Researcher: The target is a phage tail assembly protein from Enterobacterales, and the binder is an antibody Fv.

Target: MQFTETGTLAYGVQHNGVIHRDFEIRLQTVGDEIEVVAEVGSDIVDANFTVHLLARTLLRLGSIPAEEITPELLKDNLIYEDYTALLKAGRGAKKKLMDMKNGSETTDSTASSSASSDSLKPTSDA

Starting design: VH: EVQLLESGGGLVQPGGSLRLSCAASGFTFSNNGMSWVRQAPGKGLEWVSAISATGLLIYYADSVKGRFTISRDNSKNTLYLQMNSLRAEDTAVYYCAKDLLDLDYWGQGTLVTVSS VL: DIQMTQSPSSLSASVGDRVTITCRASQSVAADLNWYQQKPGKAPKLLIYAADRLDSGVPSRFSGSGSGTDFTLTISSLQPEDFATYYCQQVHSRKNRTFGQGTKVEIK

Predicted starting complex, target first:
Amino acid sequence: MQFTETGTLAYGVQHNGVIHRDFEIRLQTVGDEIEVVAEVGSDIVDANFTVHLLARTLLRLGSIPAEEITPELLKDNLIYEDYTALLKAGRGAKKKLMDMKNGSETTDSTASSSASSDSLKPTSDA
Amino acid sequence: EVQLLESGGGLVQPGGSLRLSCAASGFTFSNNGMSWVRQAPGKGLEWVSAISATGLLIYYADSVKGRFTISRDNSKNTLYLQMNSLRAEDTAVYYCAKDLLDLDYWGQGTLVTVSS
Amino acid sequence: DIQMTQSPSSLSASVGDRVTITCRASQSVAADLNWYQQKPGKAPKLLIYAADRLDSGVPSRFSGSGSGTDFTLTISSLQPEDFATYYCQQVHSRKNRTFGQGTKVEIK
């Protein structure tokens, strides 16, 4: 099961003279953190660490070959507004998964013994 | 249901030490970062420290670096804050929070008072 | 360190009012800004993440906007349960995740 978020960059990334705007970003995993720490260390500047994570989690950026979506490509070509858009997409995907897993785990752990707190969701407030 | 329960607060003298614990339930603890945030009486929120899901990434506010140590035990679903060389300005309610860069679930806090 | 400045520090308003709170960063934080609500004696509660995304279960009268250095939290029609203190927080610098000083919203 793969949780992704798609979107279109405002400015796009130039690669071999072509501007690529459409993206799909997958959920970051524990493995991604381990690999990036191994690659760049744990004392890295926040932005550089984040760009390495994005290079691993971007499944698609236009028609750029996946192996060419590198930290260097992103550092050199990603406009700040688009960097922000990718970060928002990644945070959105992560929250969707955490909400699903919390609900699933709650349902599994409490289905037989106690009422789920789902009945207290404030959806009726909106 | 996500629950975070802090414990270990209390009265301690300046220069003393205290260890806070935060018991987590209702979510996959090992997949989530965690933070400590404090609030001095009548004051605003101050971020203290964060630790990634794996424990490989650890961050501290300048005001606590070298004195506080954040850690986690994923087998016990527990977050810790070891506070050493405590000062009067460390007096605060200490919250643990589930951290996805946003702090979407918080405990109710534990009071630490540093006083002679 | 990135400093976060909220305005106003306090305000008085009536039920039904439109309330606007601003948060300014000392340097760009992109959209890496969260808003929290805190009632007396309670833990904070997340309202908005990533500048403008509403957390699950938060009423739609809350909205966030802005990017870069200037951010706004808006309550379109203030309700009795909205009298609280509101905090912004930048998470652009993972090494120093600074909160604003807070804005207290009181009953007029």

Where is the site?

Modeller: On a mostly helical surface, including Glu33, Val37 and the lysine-rich stretch from Tyr80 to Asn102. H: and L: mark the binder's heavy and light chains, each numbered sequentially; unprefixed residues are the target's. All structures and binding outcomes here are predictions, untested by experiment.

Researcher: H:Asn32 grazes Met98, and L:Asp55 salt-bridges Lys95. How would you describe the impact of H:Asn32Asp with L:Asp55Phe on binding?

Modeller: Negligible, the prediction says, so the start remains the working design. H:Asp32 pairs with Lys94, while L:Phe55 swaps a salt bridge for packing against Lys95. Gain and loss may cancel.

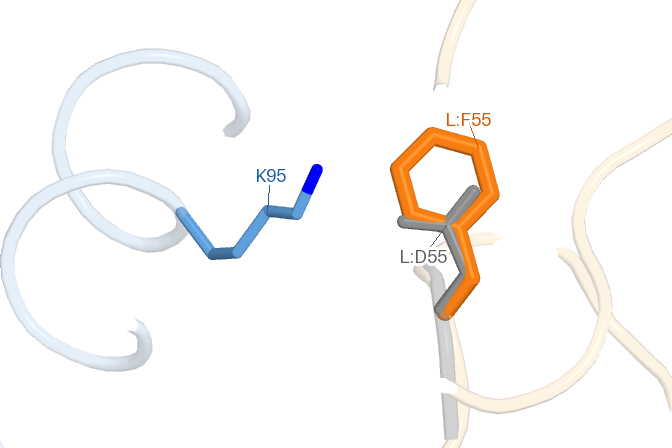
L:Asp55Phe beside Lys95, with the old binder overlaid on the new pose, the old side chain gray, the new orange and target residues blue. Dashes in these pictures mark polar contacts in a single prediction; the text counts only contacts that most of the models share.

Researcher: H:Asn31 brushes Val30, and L:Asn34 hydrogen-bonds to Arg91. Would a candidate with H:Asn31Arg and L:Asn34His lose grip?

Modeller: Yes, its predicted grip loosens, so we drop it. No reliable pose emerges, leaving the cause unclear.

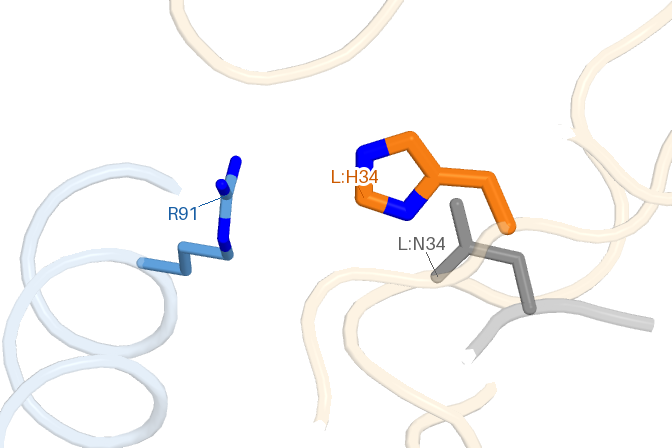
L:Asn34His near Arg91.

Researcher: Besides H:Asn31 near Val30, H:Thr54 hydrogen-bonds to Glu33 and H:Leu56 rests on Val37. Do H:Asn31Thr, H:Thr54Ser and H:Leu56Thr help or hurt?

Modeller: They hurt predicted binding badly and are discarded. Shortening the leucine could cost hydrophobic contact, but the pose is too uncertain to assign blame.

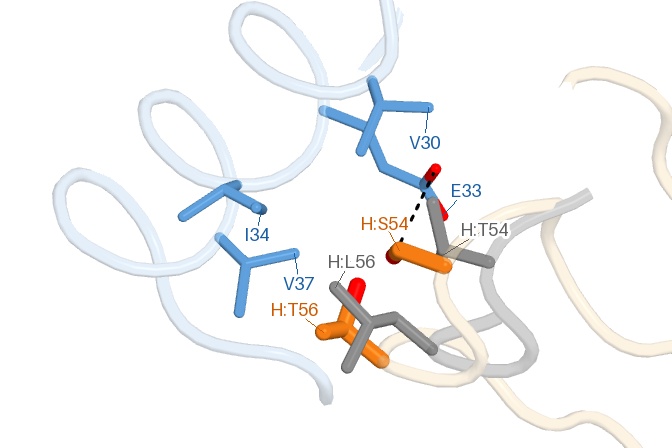
H:Thr54Ser and H:Leu56Thr near Glu33, Ile34 and Val37.

Researcher: H:Ser52 hydrogen-bonds to Glu33, H:Asp102 bridges Arg91 and Lys95, and L:Ser93 skims Asp46. What impact do H:Ser52His, H:Asp102Leu and L:Ser93Tyr have?

Modeller: Strongly negative in the prediction, so none stays. There is no trustworthy pose, though removing an acid between basic residues is a plausible cause.

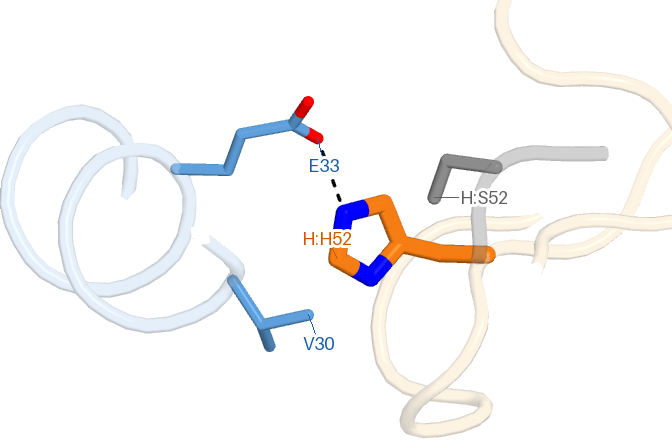
H:Ser52His near Val30 and Glu33.

Researcher: H:Asn31 lightly touches Val30, as L:Ala31 does Thr84 and Lys88, while L:Arg94 packs against Asp46 with a backbone hydrogen bond. Would H:Asn31Asp, L:Ala31Glu and L:Arg94Asn loosen the grip?

Modeller: No, the modelled grip stays about the same, and we keep the start. The pose shifts, and H:Asp31 remains peripheral. L:Glu31 pairs with Lys88, perhaps offsetting L:Asn94's loss of steady contact.

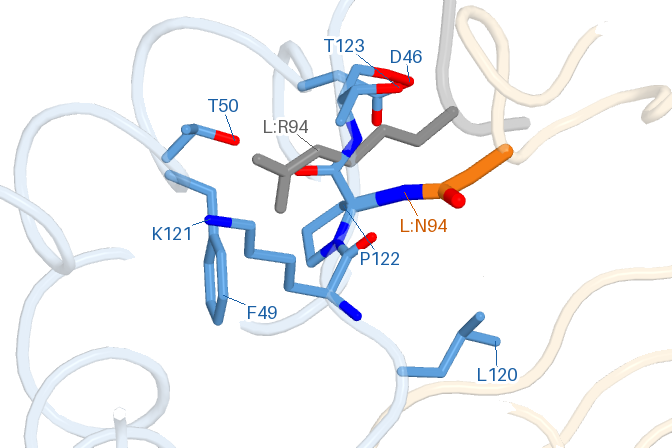
L:Arg94Asn near Asp46, Phe49 and Thr50.

Researcher: L:Ser28 grazes Tyr80, L:Ser56 grazes Asp99, and L:Lys95 skims Ile44 through Asp46. Do L:Ser28Arg, L:Ser56Ala and L:Lys95Leu help or hurt?

Modeller: Neither, by prediction, so they are left out. In a shifted pose, L:Arg28 lies against Tyr80 and bridges Glu81, while the others make only glancing contact. An exposed salt bridge may add little, since water competes for both charges.

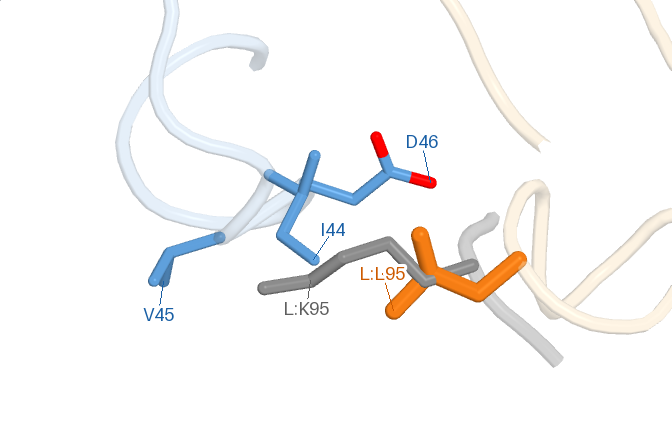
L:Lys95Leu near Ile44, Val45 and Asp46.

Researcher: H:Asn32 sits by Met98. L:Ala50 touches Lys88, while L:Arg53 bridges Glu5, packs against Lys88 and hydrogen-bonds to its backbone. What is the impact of H:Asn32Asp, L:Ala50Leu and L:Arg53Leu?

Modeller: Positive, the prediction indicates, and this becomes the working design. H:Asp32 pairs with Lys94, L:Leu50 spans Leu87, Lys88 and Arg91, and L:Leu53 lies against Lys88. The pose shifts, losing contacts including the H:Asp102–Lys95 bridge and L:His92's hydrogen bond to Tyr80. Lysine and arginine have greasy stems, and covering them may outweigh those losses, though no mutation is isolated.

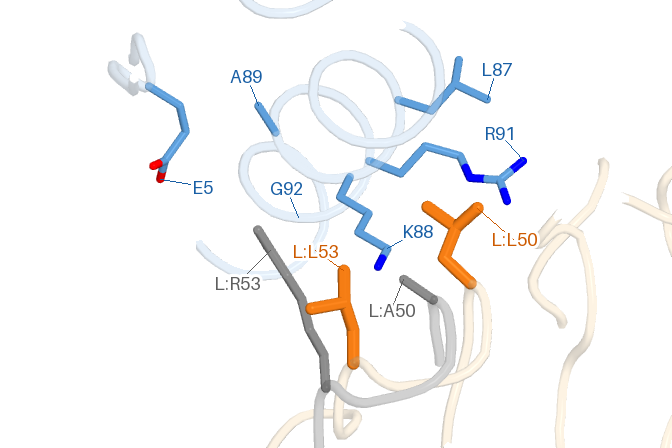
L:Arg53Leu and L:Ala50Leu near Glu5, Leu87, Lys88 and Arg91.

Researcher: H:Phe27 rests on Met98, and L:Leu50 covers Leu87, Lys88 and Arg91. Would H:Phe27Leu with L:Leu50Lys lose grip?

Modeller: Yes, its computed grip loosens, so both leave. H:Leu27 loses Met98, L:Lys50 keeps only Lys88, and the shifted pose breaks the L:Asp32–Arg91 bridge, despite new heavy-chain contacts. Lost packing and a positive charge facing a basic helix could both contribute.

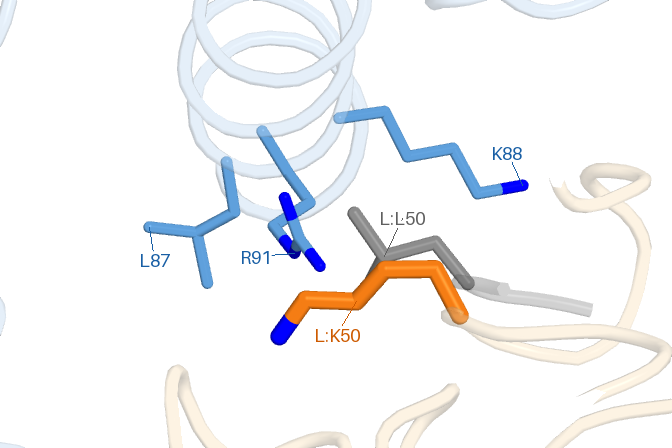
L:Leu50Lys facing Leu87, Lys88 and Arg91.

Researcher: H:Thr54 now touches Ile34 and hydrogen-bonds to Glu33, and L:Ala30 meets Tyr80. Do H:Thr54Ser and L:Ala30Val help or hurt?

Modeller: They help predicted binding, and both join the working design. The pose adjusts, and H:Ser54 holds Glu33 with an added backbone hydrogen bond. L:Val30 may offer Tyr80 more hydrophobic surface. Serine's success here suggests it wasn't solely responsible for the earlier setback.

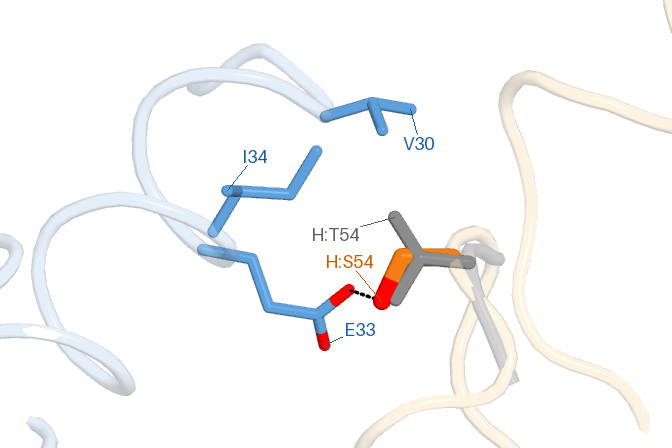
H:Thr54Ser near Val30, Glu33 and Ile34.

Researcher: L:Leu50 still covers Leu87, Lys88 and Arg91, while L:Asp55 now just brushes Lys95, as L:Ser93 does Asp46. How do L:Leu50Tyr, L:Asp55Arg and L:Ser93Met affect binding?

Modeller: Very negatively in the model, so we discard them. L:Tyr50 contacts Thr84 and Lys88 instead, L:Arg55 finds no steady partner, and L:Met93 stays marginal. The H:Asp99–Lys94 bridge also breaks. The ring may fit poorly, and Lys95 may repel the arginine.

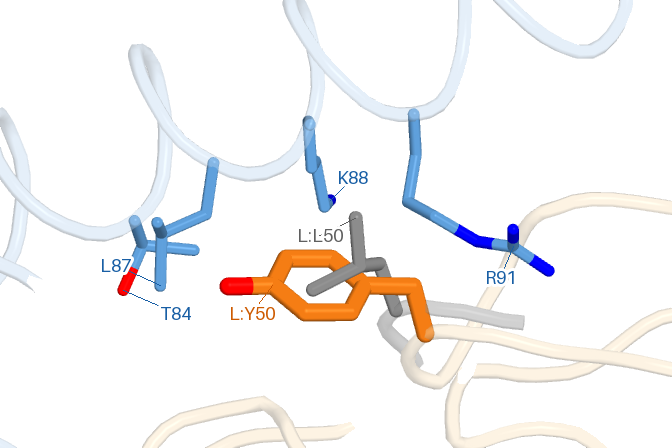
L:Leu50Tyr near Thr84, Leu87, Lys88 and Arg91.

Researcher: H:Asp104 bridges Lys95, L:Tyr49 lies across Arg91, Gly92 and Lys95, and L:Arg94 hydrogen-bonds to Asp46 and Thr50. Would H:Asp104Lys, L:Tyr49Ser and L:Arg94Val loosen the grip?

Modeller: Yes, sharply, by prediction, and none is kept. The pose moves, and all three barely reach the target. Reversing a paired charge, removing a broad ring and losing hydrogen bonds could each matter.

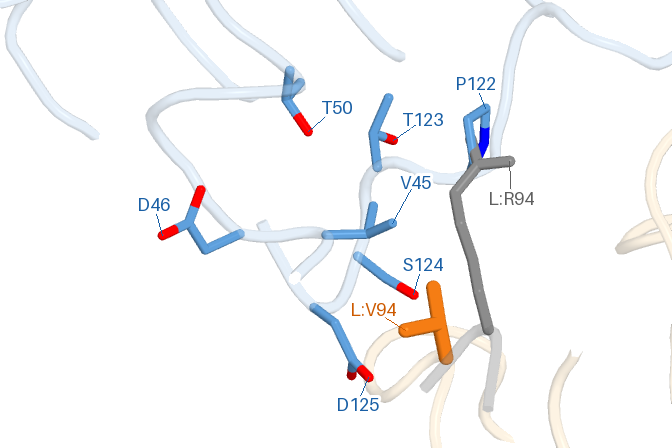
L:Arg94Val near Val45, Asp46 and Thr50.

Researcher: H:Asp32 pairs with Lys94, and L:Leu50 sits against Leu87, Lys88 and Arg91. Do H:Asp32Glu and L:Leu50Glu help or hurt?

Modeller: They hurt predicted binding greatly, so the working design stands. H:Glu32 keeps its bridge. L:Glu50 pairs with Arg91 but loses Leu87, and L:Asp32 loses Arg91. The new acid may merely displace an existing partner while sacrificing hydrophobic packing.

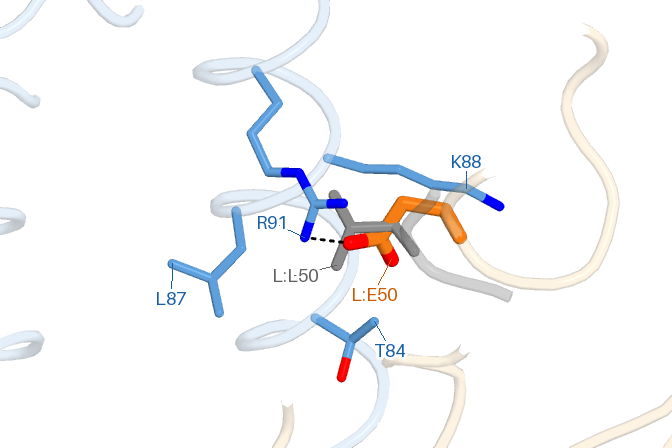
L:Leu50Glu near Leu87, Lys88 and Arg91.

Researcher: H:Leu57 contacts Glu33, Val37, Ser42 and Phe49, L:Asp52 bridges Lys88, and L:Leu54 has no steady partner. What impact do H:Leu57Met, L:Asp52Tyr and L:Leu54Trp have?

Modeller: A large negative one is predicted, and we drop them. H:Met57 loses Glu33, L:Tyr52 trades its bridge for a hydrogen bond to Thr84, and L:Trp54 remains unengaged. The shifted pose also breaks H:Asp99–Lys94 and H:Asp104–Lys95, so weakened charge pairing is a likely cause.

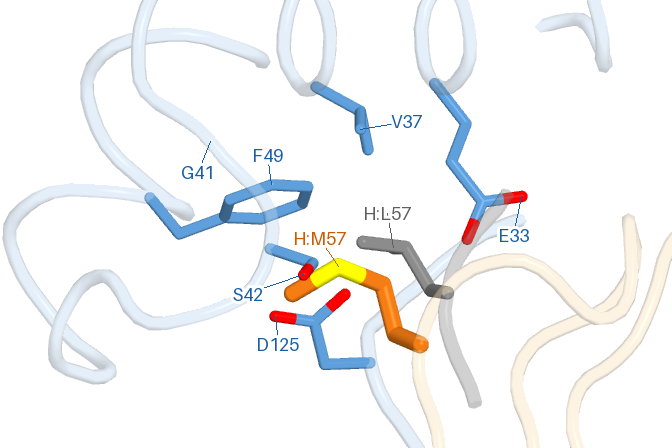
H:Leu57Met near Glu33, Val37, Ser42 and Phe49.

Researcher: H:Leu100 lacks steady contact, L:Tyr49 covers Arg91, Gly92 and Lys95, and L:Asp55 grazes Lys95. Would H:Leu100Pro, L:Tyr49Phe and L:Asp55Phe cost grip?

Modeller: No, the predicted grip tightens, and all are kept. H:Pro100 brushes Lys94, L:Phe49 preserves the tyrosine's packing, and L:Phe55 lies against Lys95. H:Val2 also reaches Met98, and H:Asp102 gains a backbone hydrogen bond to Lys95. Proline may stiffen the loop, and unlike in the first candidate, L:Phe55 sacrifices no salt bridge.

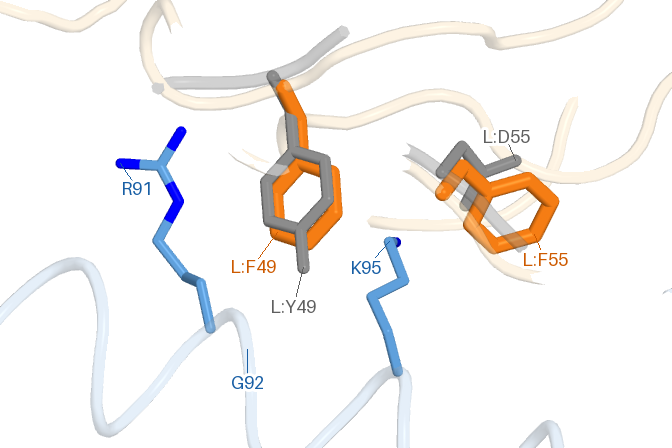
L:Tyr49Phe and L:Asp55Phe beside Arg91, Gly92 and Lys95.

Researcher: Which design is best overall?

Modeller: That one, with a confident modelled interface and far better predicted binding than the start.

Final design: VH: EVQLLESGGGLVQPGGSLRLSCAASGFTFSNDGMSWVRQAPGKGLEWVSAISASGLLIYYADSVKGRFTISRDNSKNTLYLQMNSLRAEDTAVYYCAKDPLDLDYWGQGTLVTVSS VL: DIQMTQSPSSLSASVGDRVTITCRASQSVVADLNWYQQKPGKAPKLLIFLADLLFSGVPSRFSGSGSGTDFTLTISSLQPEDFATYYCQQVHSRKNRTFGQGTKVEIK

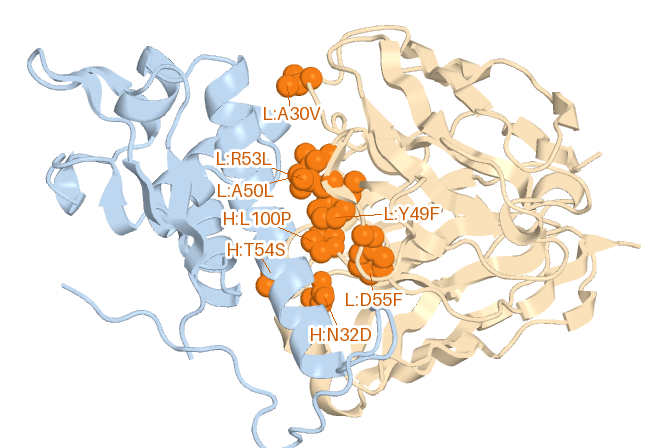
The final complex, target pale blue and binder pale orange, with mutated side chains as orange spheres.

Researcher: What does this target want from a binder?

Modeller: The predictions favor both acids and hydrophobic cover on its basic helix. Aspartates at H:32, H:99, H:102, H:104, L:32 and L:52 pair with the charged tips of Lys88, Arg91, Lys94 and Lys95. Leucines at L:50 and L:53 and phenylalanines at L:49 and L:55 pack along that helix.

Around it, they favor small hydroxyls at H:52 and H:54 for Glu33, leucines at H:56 and H:57 around Val37, H:Phe27 on Met98, L:Val30 on Tyr80 and L:Arg94 reaching Thr50.

They argue against positive charges facing the basic helix, removing paired aspartates, shrinking the L:49 ring, or placing charged or aromatic residues at L:50. Since mutations always come in groups, each individual preference remains an inference.